Substitutions in a minibinder directed at an Amylibacter invasion protein

The target is an invasion protein from Amylibacter.

Target sequence: MKLTVCSITLALGMTASSLAMAQSDETETPTTETPATEAPATPTEAPAESEAAPAQNETFPVASDDDGEVQLGQEFIRETHGDWQVRCIKGDEADACSLYQLLKDSDGNSVAEFNVVALPKGSQAVAGVTFITPLGTLLPSGAKMRIDSGKVRNYEYSWCEKSGCISRFGLPNSELDALKKGANAVMTITSVGAPDKPIPLAVSLTGITAAWDAIAPK

Starting binder sequence: GLSLRDILFMAKHWEAFDDFFSRERKLSARFVEEGLSEEDFEREFFELLNDVLDDNGLSDSDRRIFYKMISDNKESFLEKLRAYRRAAR

Predicted structure:
């Protein structure tokens, strides 16, 4: 398999050190590392007490009219399976859902997000991954994935935007099966600040089969 | 990070986004190699965006969403182009 042809093009220039002057903001929290918990917003106010006076621009504070049900277009966590959340947007015919996991480095720091979606019928892949890394990721090194002792696959980054750098890649059935049956998976990234030190990020496979079954096409 | 809505939209149009990023990579490589102006890059970037939208059969509303997602990030592509040019010198 020889797909290394495109390397010549820009490898030289992109190693440019200059881009990353990101004096890291990533050292954000030395303390609690469970920021992805939605705990505080768990809606408890089941009974809506609102007096039905929806005043616009008016001076009275108005209580939320949330009756505890998920409204059309609202994002919500529908299910949790092991280390995977099924995150959805409420739809009028069907919800649209993605699997989510926050990835941590070996020191327990939250580093990246791993999202899995079911792709439309007829696509060459059955699942799509959206992998989001911090700003300051060294893009020419790619995002590398290994499942157990399998082959390392290298994926390109598509772009970076205000909240991170994005790699999008498809999983054919065989790769998805490897995740469902595997014990360990690792995503490896590289920072522009330390281009010679790869950063392995564990991807927990605990609960992935049940989570996938919750979003797979019927 | 990227919002769930954005992730799901990009999944709905998976092939169209792959088409765009594939062509954009080629455009960027050519502009680094040939040293062309940023004004020309911006023009060709939007021509490319429109070509991808024409080739992939999105609804009118989805075309607007796609267009906005890419155009709102045009400066990130320009910053990447500038960095690649500096390194190539």
């Amino acid at each position: 398999m020889k797909l290394t042809v495109c390397s010549i093009t820009l490898a030289l220039g992109m190693t440019a050190s200059s881009l990353a002057m990101a004096q890291s903001d990533e050292t954000e929290t030395p303390t609690t590392e469970t920021p992805a918990t939605e705990a505080p917003a768990t809606p408890t106010e089941a009974p809506a007490e609102s007096e039905a006076a929806p005043a616009q621009n008016e001076t009275f504070p108005v209580a939320s009219d949330d009756d505890g049900e998920v409204q059309l277009g609202q994002e919500f966590i529908r299910e949790t399976h092991g280390d995977w959340q099924v995150r959805c947007i409420k739809g009028d015919e069907a919800d649209a859902c993605s699997l989510y996991q926050l990835l941590k480095d070996s020191d327990g720091n939250s580093v990246a997000e791993f999202n899995v979606v079911a792709l439309p019928k007829g696509s060459q892949a059955v699942a799509g991954v959206t992998f989001i890394t911090p700003l300051g990721t060294l893009l020419p090194s790619g995002a590398k994935m290994r499942i157990d002792s399998g082959k390392v696959r290298n994926y390109e980054y598509s772009w970076c935007e205000k909240s991170g750098c994005i790699s999008r890649f498809g999983l054919p059935n065989s790769e998805l099966d490897a995740l469902k049956k595997g014990a360990n998976a690792v995503m490896t990234i590289t920072s522009v600040g330390a281009p010679d030190k790869p950063i392995p990020l564990a991807v927990s496979l605990t609960g992935i089969t049940a989570a996938w079954d919750a979003i797979a096409p019927k | 990070g990227l919002s769930l809505r954005d992730i799901l939209f990009m999944a709905k149009h998976w092939e169209a986004f792959d088409d765009f990023f594939s062509r954009e990579r080629k455009l960027s490589a050519r502009f680094v190699e040939e040293g062309l102006s940023e004004e020309d890059f911006e023009r060709e970037f939007f021509e490319l965006l429109n070509d991808v939208l024409d080739d992939n059969g999105l609804s009118d509303s989805d075309r607007r969403i796609f267009y906005k997602m890419i155009s709102d990030n045009k400066e990130s592509f320009l910053e990447k182009l500038r960095a690649y040019r500096r390194a190539a010198r």

All structures and binding outcomes described here are computational predictions, and none comes from an experiment.

The first candidate introduces Leu8Lys and Ile70Val into the starting binder, which serves as the baseline. Leu8, in helix 1, rests against the target's Ile89, Ala96 and Cys97, and Ile70, in helix 4, against its Trp159. With both applied, predicted binding is reduced. The binder shifts, and Lys8 hydrogen-bonds to the target's Cys97 backbone but leaves Ile89, while Val70 still meets Trp159. A charge in a nonpolar site is the likelier cost, although neither substitution is isolated.

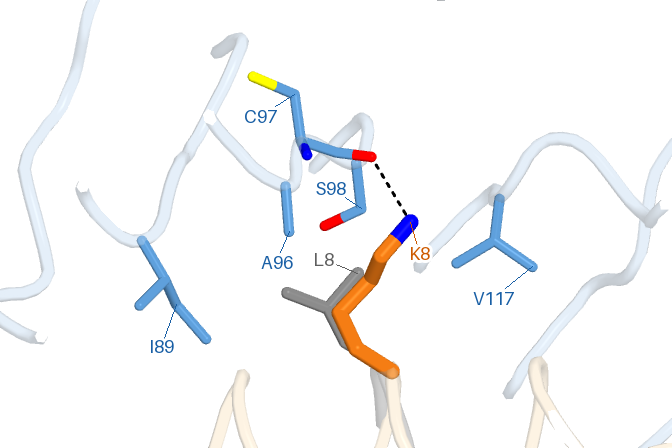
Leu8Lys, with the old side chain in gray, the new one in orange, and target residues including Ile89, Ala96 and Cys97 in blue. Here and below, any dashes link polar atoms that lie close in one sampled model; only those that persist from model to model count as bonds in the text.

Trp14Gly removes a helix 2 side chain that lies against the target's Leu119, Gly128, Arg168 and Phe169. For this binder, the substitution is predicted to hinder binding severely, and it is discarded. Gly14 only grazes target Arg168, and the binder's Leu8 loses contact with target Cys97. The broad indole ring probably anchors this region, and glycine may also loosen the helix.

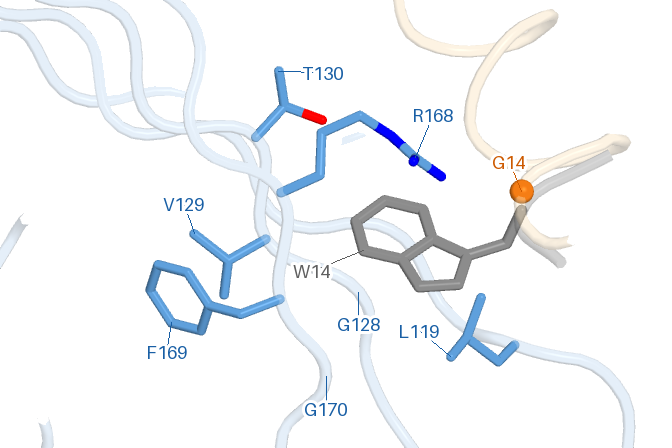
Trp14Gly beside target Leu119, Gly128, Arg168 and Phe169.

The next substitution is Ala83Gly, at a helix 4 position with no persistent target contact. Computed affinity is essentially maintained, and the baseline stands. Gly83 likewise finds no partner, suggesting that the methyl group contributes little here. A new contact between the binder's Tyr84 and target Leu12 brings no evident benefit.

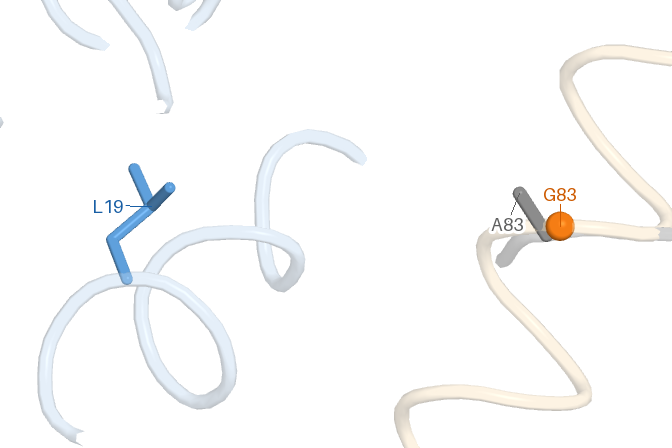
Ala83Gly, shown with target Leu19.

Ala11Lys and Phe21Tyr are made together. Ala11, in helix 1, touches target Val117, while Phe21, in helix 2, lies on target Ser158 and Trp159. Of the baseline and this variant, the better predicted binder is the baseline. Both new residues keep the same partners, so the contacts do not explain the decline. Lysine may be too large or too polar for its site, but the tyrosine hydroxyl could also contribute.

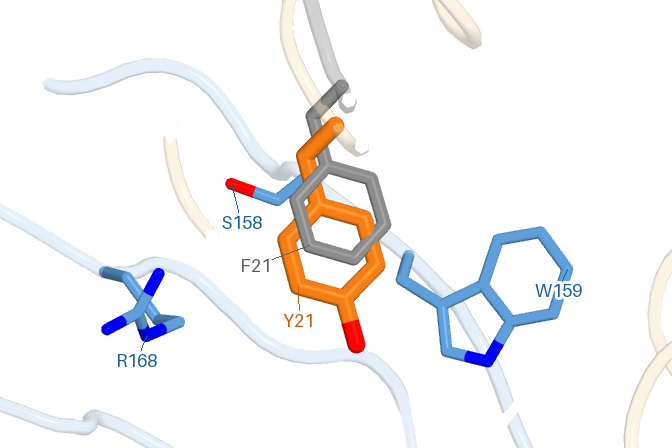
Phe21Tyr beside target Ser158, Trp159 and Arg168.

Ala11Ile alone enlarges the small side chain facing target Val117. With it applied, binding is expected to be greatly reduced, and the baseline keeps alanine. Ile11 still meets Val117, but the binder moves: its Trp14 leaves target Leu119, its Leu8 leaves target Cys97, and a backbone hydrogen bond to target Arg168 passes from its Met10 to its Trp14. Since isoleucine is also nonpolar, branched bulk is the probable difficulty.

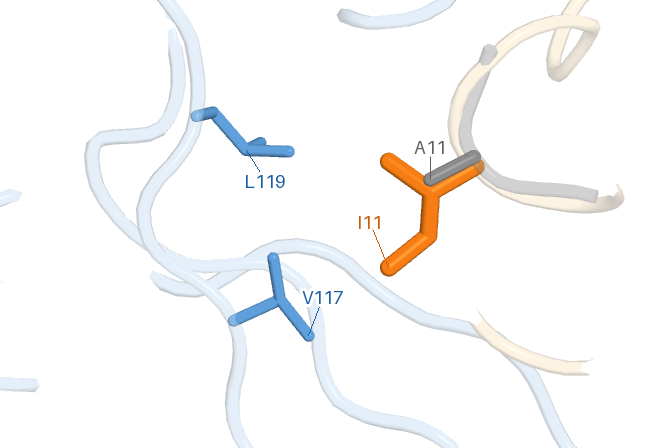
Ala11Ile near target Val117 and Leu119, with the old binder superimposed on the new pose.

Another candidate combines Leu2Arg and Tyr84Val. Leu2, in the amino-terminal loop, contacts target Ile166, whereas Tyr84, in helix 4, has no stable partner. The pair is roughly binding-neutral in the predictions and is not adopted. Arg2 retains Ile166, reaches target Trp159 and forms a salt bridge with target Glu161, while Val84 brushes target Leu10 and Gly13. The salt bridge may only repay the cost of drawing two charges out of water.

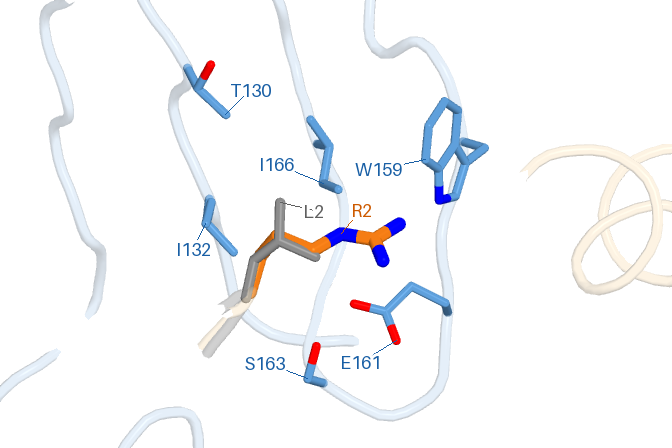
Leu2Arg among target Trp159, Glu161 and Ile166.

Asp18Glu lengthens a helix 2 residue that forms a salt bridge with target Arg168, and the accompanying Phe77Leu removes a helix 4 ring that touches target Trp159. Modelled affinity stays about level, leaving the baseline unchanged. Glu18 preserves the salt bridge, while Leu77 has no lasting contact. The charge pair apparently accepts either acid, and the aromatic contact seems dispensable in this combination.

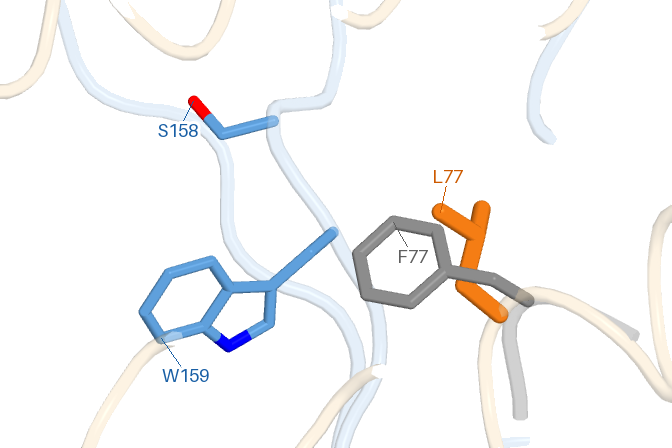
Phe77Leu with target Ser158 and Trp159.

Leu4Ala shortens a helix 1 side chain nestled against the target's Glu75, Arg87, Cys88 and Ile89. Neither baseline nor variant is clearly the better predicted binder, so leucine stays. Ala4 only skims target Glu75, Arg87 and Ser98. Adjustments elsewhere may compensate, as the binder's Leu2 gains target Ile132 and its Trp14 gains a backbone hydrogen bond to target Arg168.

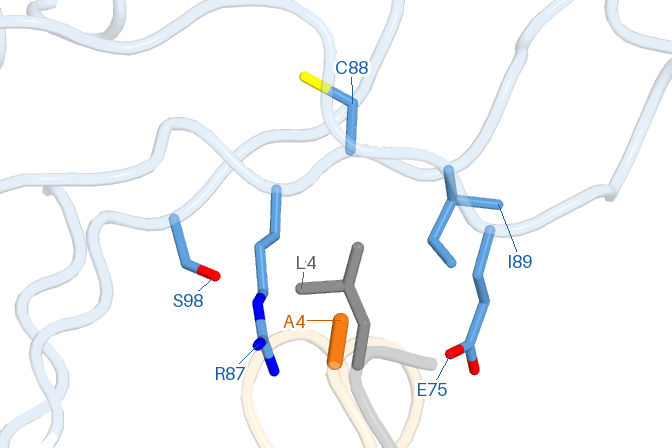
Leu4Ala beside target Glu75, Arg87, Cys88 and Ile89.

Glu15Ile replaces a helix 2 acid in marginal contact with target Ser123 and Gln124. With it applied, predicted binding is largely maintained, and the baseline is retained. Ile15 makes no consistent contact, and the binder's Met10 loses its backbone hydrogen bond to target Arg168. Position 15 probably lies too near the rim to matter much.

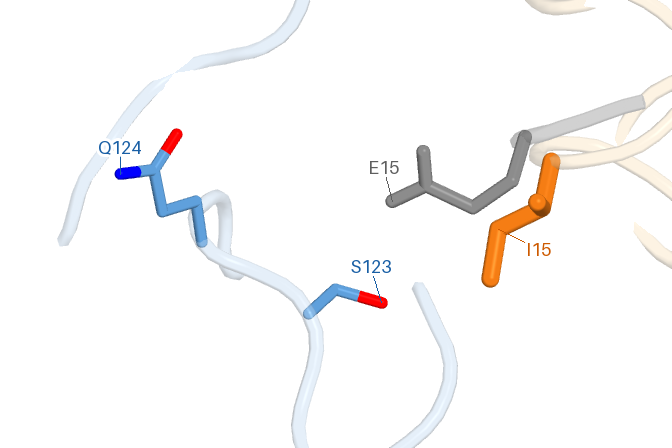
Glu15Ile with target Ser123 and Gln124.

Arg86Ala removes a charge from helix 4, where the arginine has no regular partner on the target. For this binder, the substitution is computed to be about neutral, and it is not carried forward. Ala86 is equally unengaged, which likely accounts for the result, even though the binder's Asn73 and Lys80 now reach target Glu161 and Cys160, respectively.

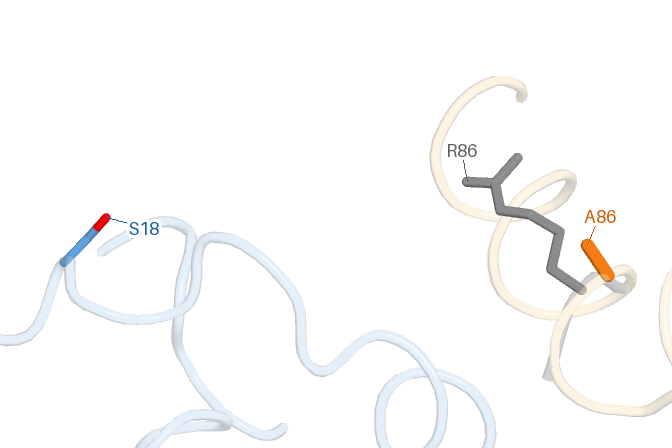
Arg86Ala, shown with target Ser18.

Next comes Phe21His, which alters the ring lying on target Ser158 and Trp159. Predicted affinity is little changed, and the baseline keeps phenylalanine. His21 touches and hydrogen-bonds to Ser158 but gives up Trp159. A polar interaction plausibly offsets the lost aromatic packing.

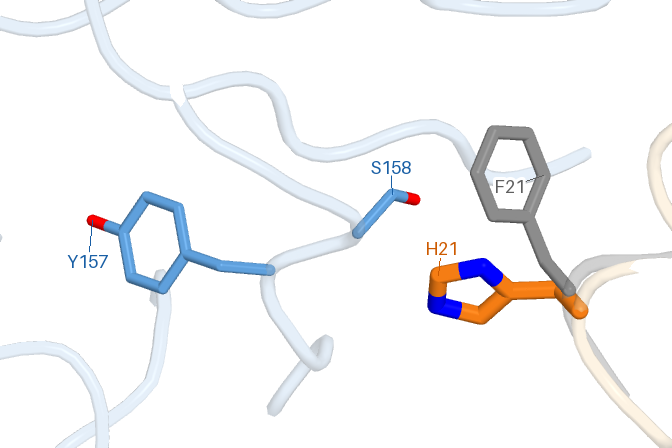
Phe21His near target Tyr157 and Ser158, with the old binder superimposed on the new pose.

Arg5Tyr is paired with Phe21Ala. Arg5, in helix 1, hydrogen-bonds to the backbone of target Gly73 and leans on target Ile89, while Phe21 meets target Ser158 and Trp159. Of the two designs, the baseline is expected to bind better. Tyr5 keeps Ile89 but lacks the hydrogen bond, and Ala21 offers its two partners a much smaller side chain. Either loss could be responsible.

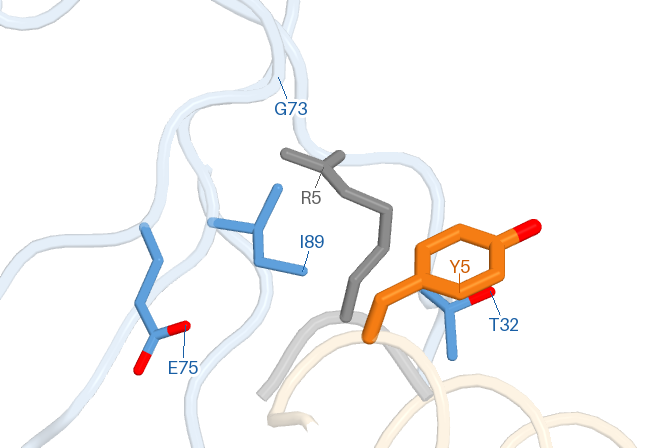
Arg5Tyr beside target Gly73, Glu75 and Ile89.

The following candidate carries Ala11His, opposite target Val117, and Ala29Ser, at a helix 2 position without sustained target contact. With these applied, modelled binding falls sharply, and both are dropped. His11 still touches Val117, and Ser29 remains unengaged. Although histidine is not isolated here, every candidate that enlarges the binder's Ala11 has fared worse, suggesting a space that fits little beyond a methyl group.

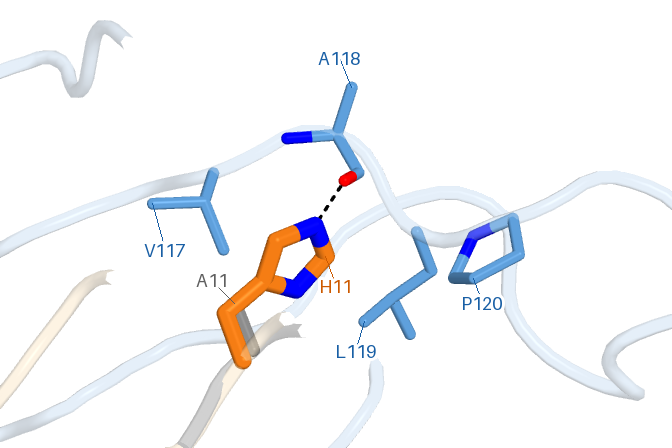
Ala11His beside target Val117, Ala118, Leu119 and Pro120.

Ile7Phe places a ring in helix 1 where isoleucine contacts target Asn115. The substitution is predicted to hinder binding and is set aside. Phe7 keeps Asn115 and adds target Thr130 and Ile132, so the contacts alone do not account for the outcome. The rigid ring may reach these strand residues at the expense of the surrounding fit.

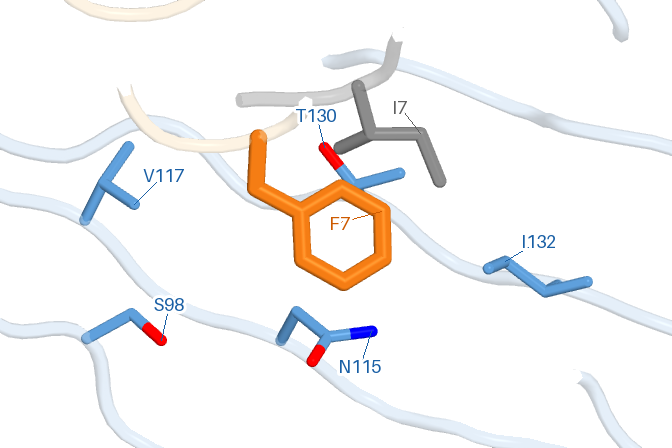
Ile7Phe among target Asn115, Thr130 and Ile132.

Leu2Thr puts a small polar residue at the loop position that touches target Ile166. Computed affinity is approximately maintained, and the baseline holds. Thr2 keeps Ile166 and hydrogen-bonds to target Glu161 through both backbone and side chain. As with arginine at this position, the new polar interactions may simply replace those made with water.

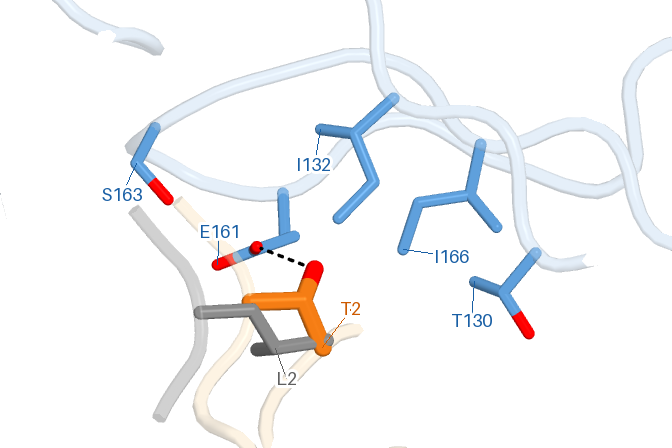
Leu2Thr near target Glu161 and Ile166.

Leu8Phe is combined with Gly35Asp. Leu8 sits against target Ile89, Ala96 and Cys97, while Gly35 lies in a binder loop with no stable target contact. Of the baseline and this variant, the better predicted binder is the variant, which becomes the baseline with both substitutions. Phe8 keeps the leucine's partners and extends to target Ser98 and Val117, whereas Asp35 finds none. The binder's Tyr84 gains target Leu139, and its Met10 loses the backbone hydrogen bond to target Arg168. The ring probably fills this largely nonpolar site more completely, although an indirect contribution from Asp35 cannot be excluded.

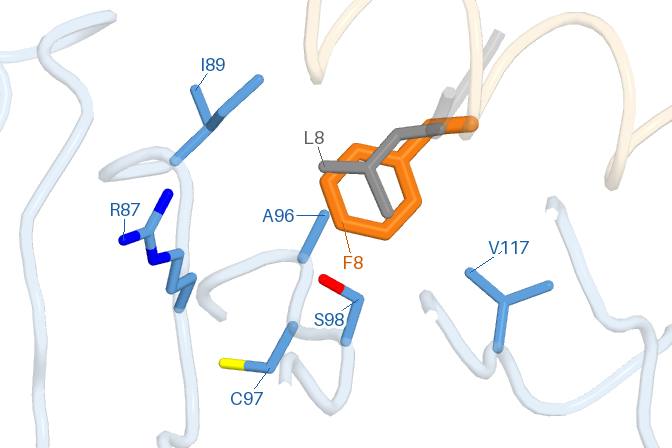
Leu8Phe among target Ile89, Ala96, Cys97, Ser98 and Val117.

Leu2Met and Phe17Ile are applied to this baseline, in which Leu2 contacts target Ile132 and Ile166 and makes a backbone hydrogen bond to target Glu161. Phe17, in helix 2, only grazes target Arg168. With the pair applied, predicted binding is reduced, and neither is kept. Met2 retains only Ile166, Ile17 settles against Arg168, and the binder's Phe77 leaves target Trp159. A looser amino terminus may be the cause, as may altered packing around the binder's position 17.

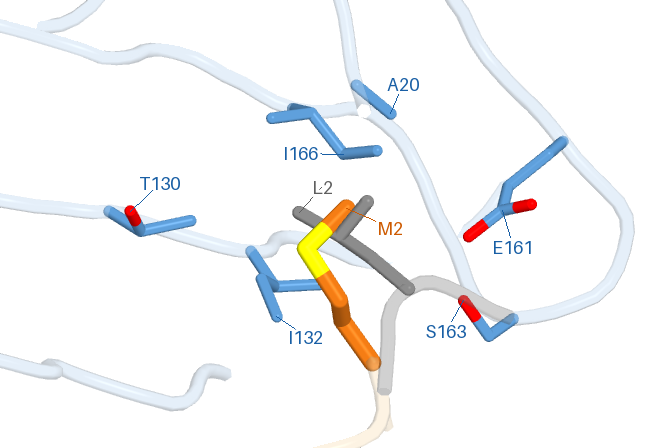
Leu2Met near target Ile132, Glu161 and Ile166, with the old binder superimposed on the new pose.

Ser28Arg lengthens a helix 2 residue that has no persistent contact with the target. For this binder, the substitution is predicted to help binding, and it joins the baseline. Arg28 forms a salt bridge with target Glu156, which also pairs with the binder's Arg25 one helical turn away. The binder's Trp14 gains a backbone hydrogen bond to target Arg168 and its Met69 reaches target Trp159, while its Tyr84 leaves target Leu139. Arginine probably helps by carrying a complementary charge across a gap that serine cannot span.

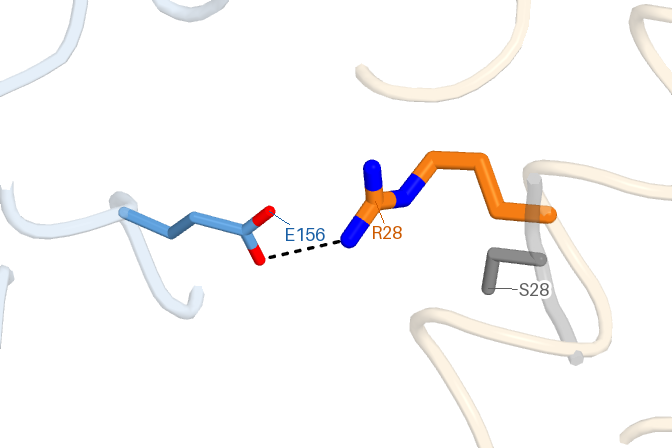
Ser28Arg beside target Glu156.

The best design overall therefore carries Leu8Phe, Ser28Arg and Gly35Asp. It is predicted to bind far better than the starting binder, and its interface is modelled with confidence.

Final binder sequence: GLSLRDIFFMAKHWEAFDDFFSRERKLRARFVEEDLSEEDFEREFFELLNDVLDDNGLSDSDRRIFYKMISDNKESFLEKLRAYRRAAR

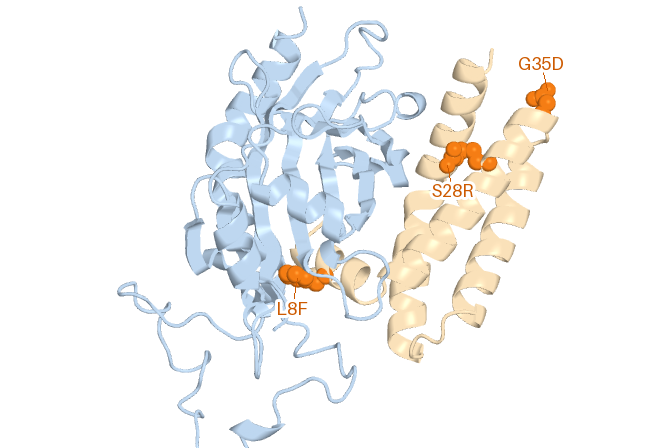
The whole final complex, with the target in pale blue, the binder in pale orange, and side chains that differ from the start as orange spheres.

The predictions favor a binder that lays closely fitted nonpolar side chains across the target's strands. The clearest requirements are tryptophan at binder position 14, against target Leu119, Gly128, Arg168 and Phe169, and a small residue such as alanine at position 11, against target Val117. Position 8 appears to suit a large hydrophobic group, with phenylalanine spanning target Ile89 and Val117, whereas position 7 does better with isoleucine than with phenylalanine.

Around this core, the favored design matches the target's charges. Its Arg25 and Arg28 pair with target Glu156, its acid at position 18 pairs with target Arg168, and its Arg5 also hydrogen-bonds to the backbone of target Gly73. Target Trp159 is covered jointly by several binder residues, which may explain why histidine at position 21 and leucine at position 77 are tolerated. Binder positions 2, 4, 15, 83 and 86 also accept certain substitutions, at least in the starting design.

The predictions argue most strongly against enlarging binder position 11 or stripping the side chain from position 14. More tentatively, because the evidence comes from paired substitutions, they disfavor a charge at position 8 and the loss of Arg5. Every candidate shifts the binder's pose, and added contacts often bring no predicted gain, so each side chain is best judged by its effect on the fit of the whole interface.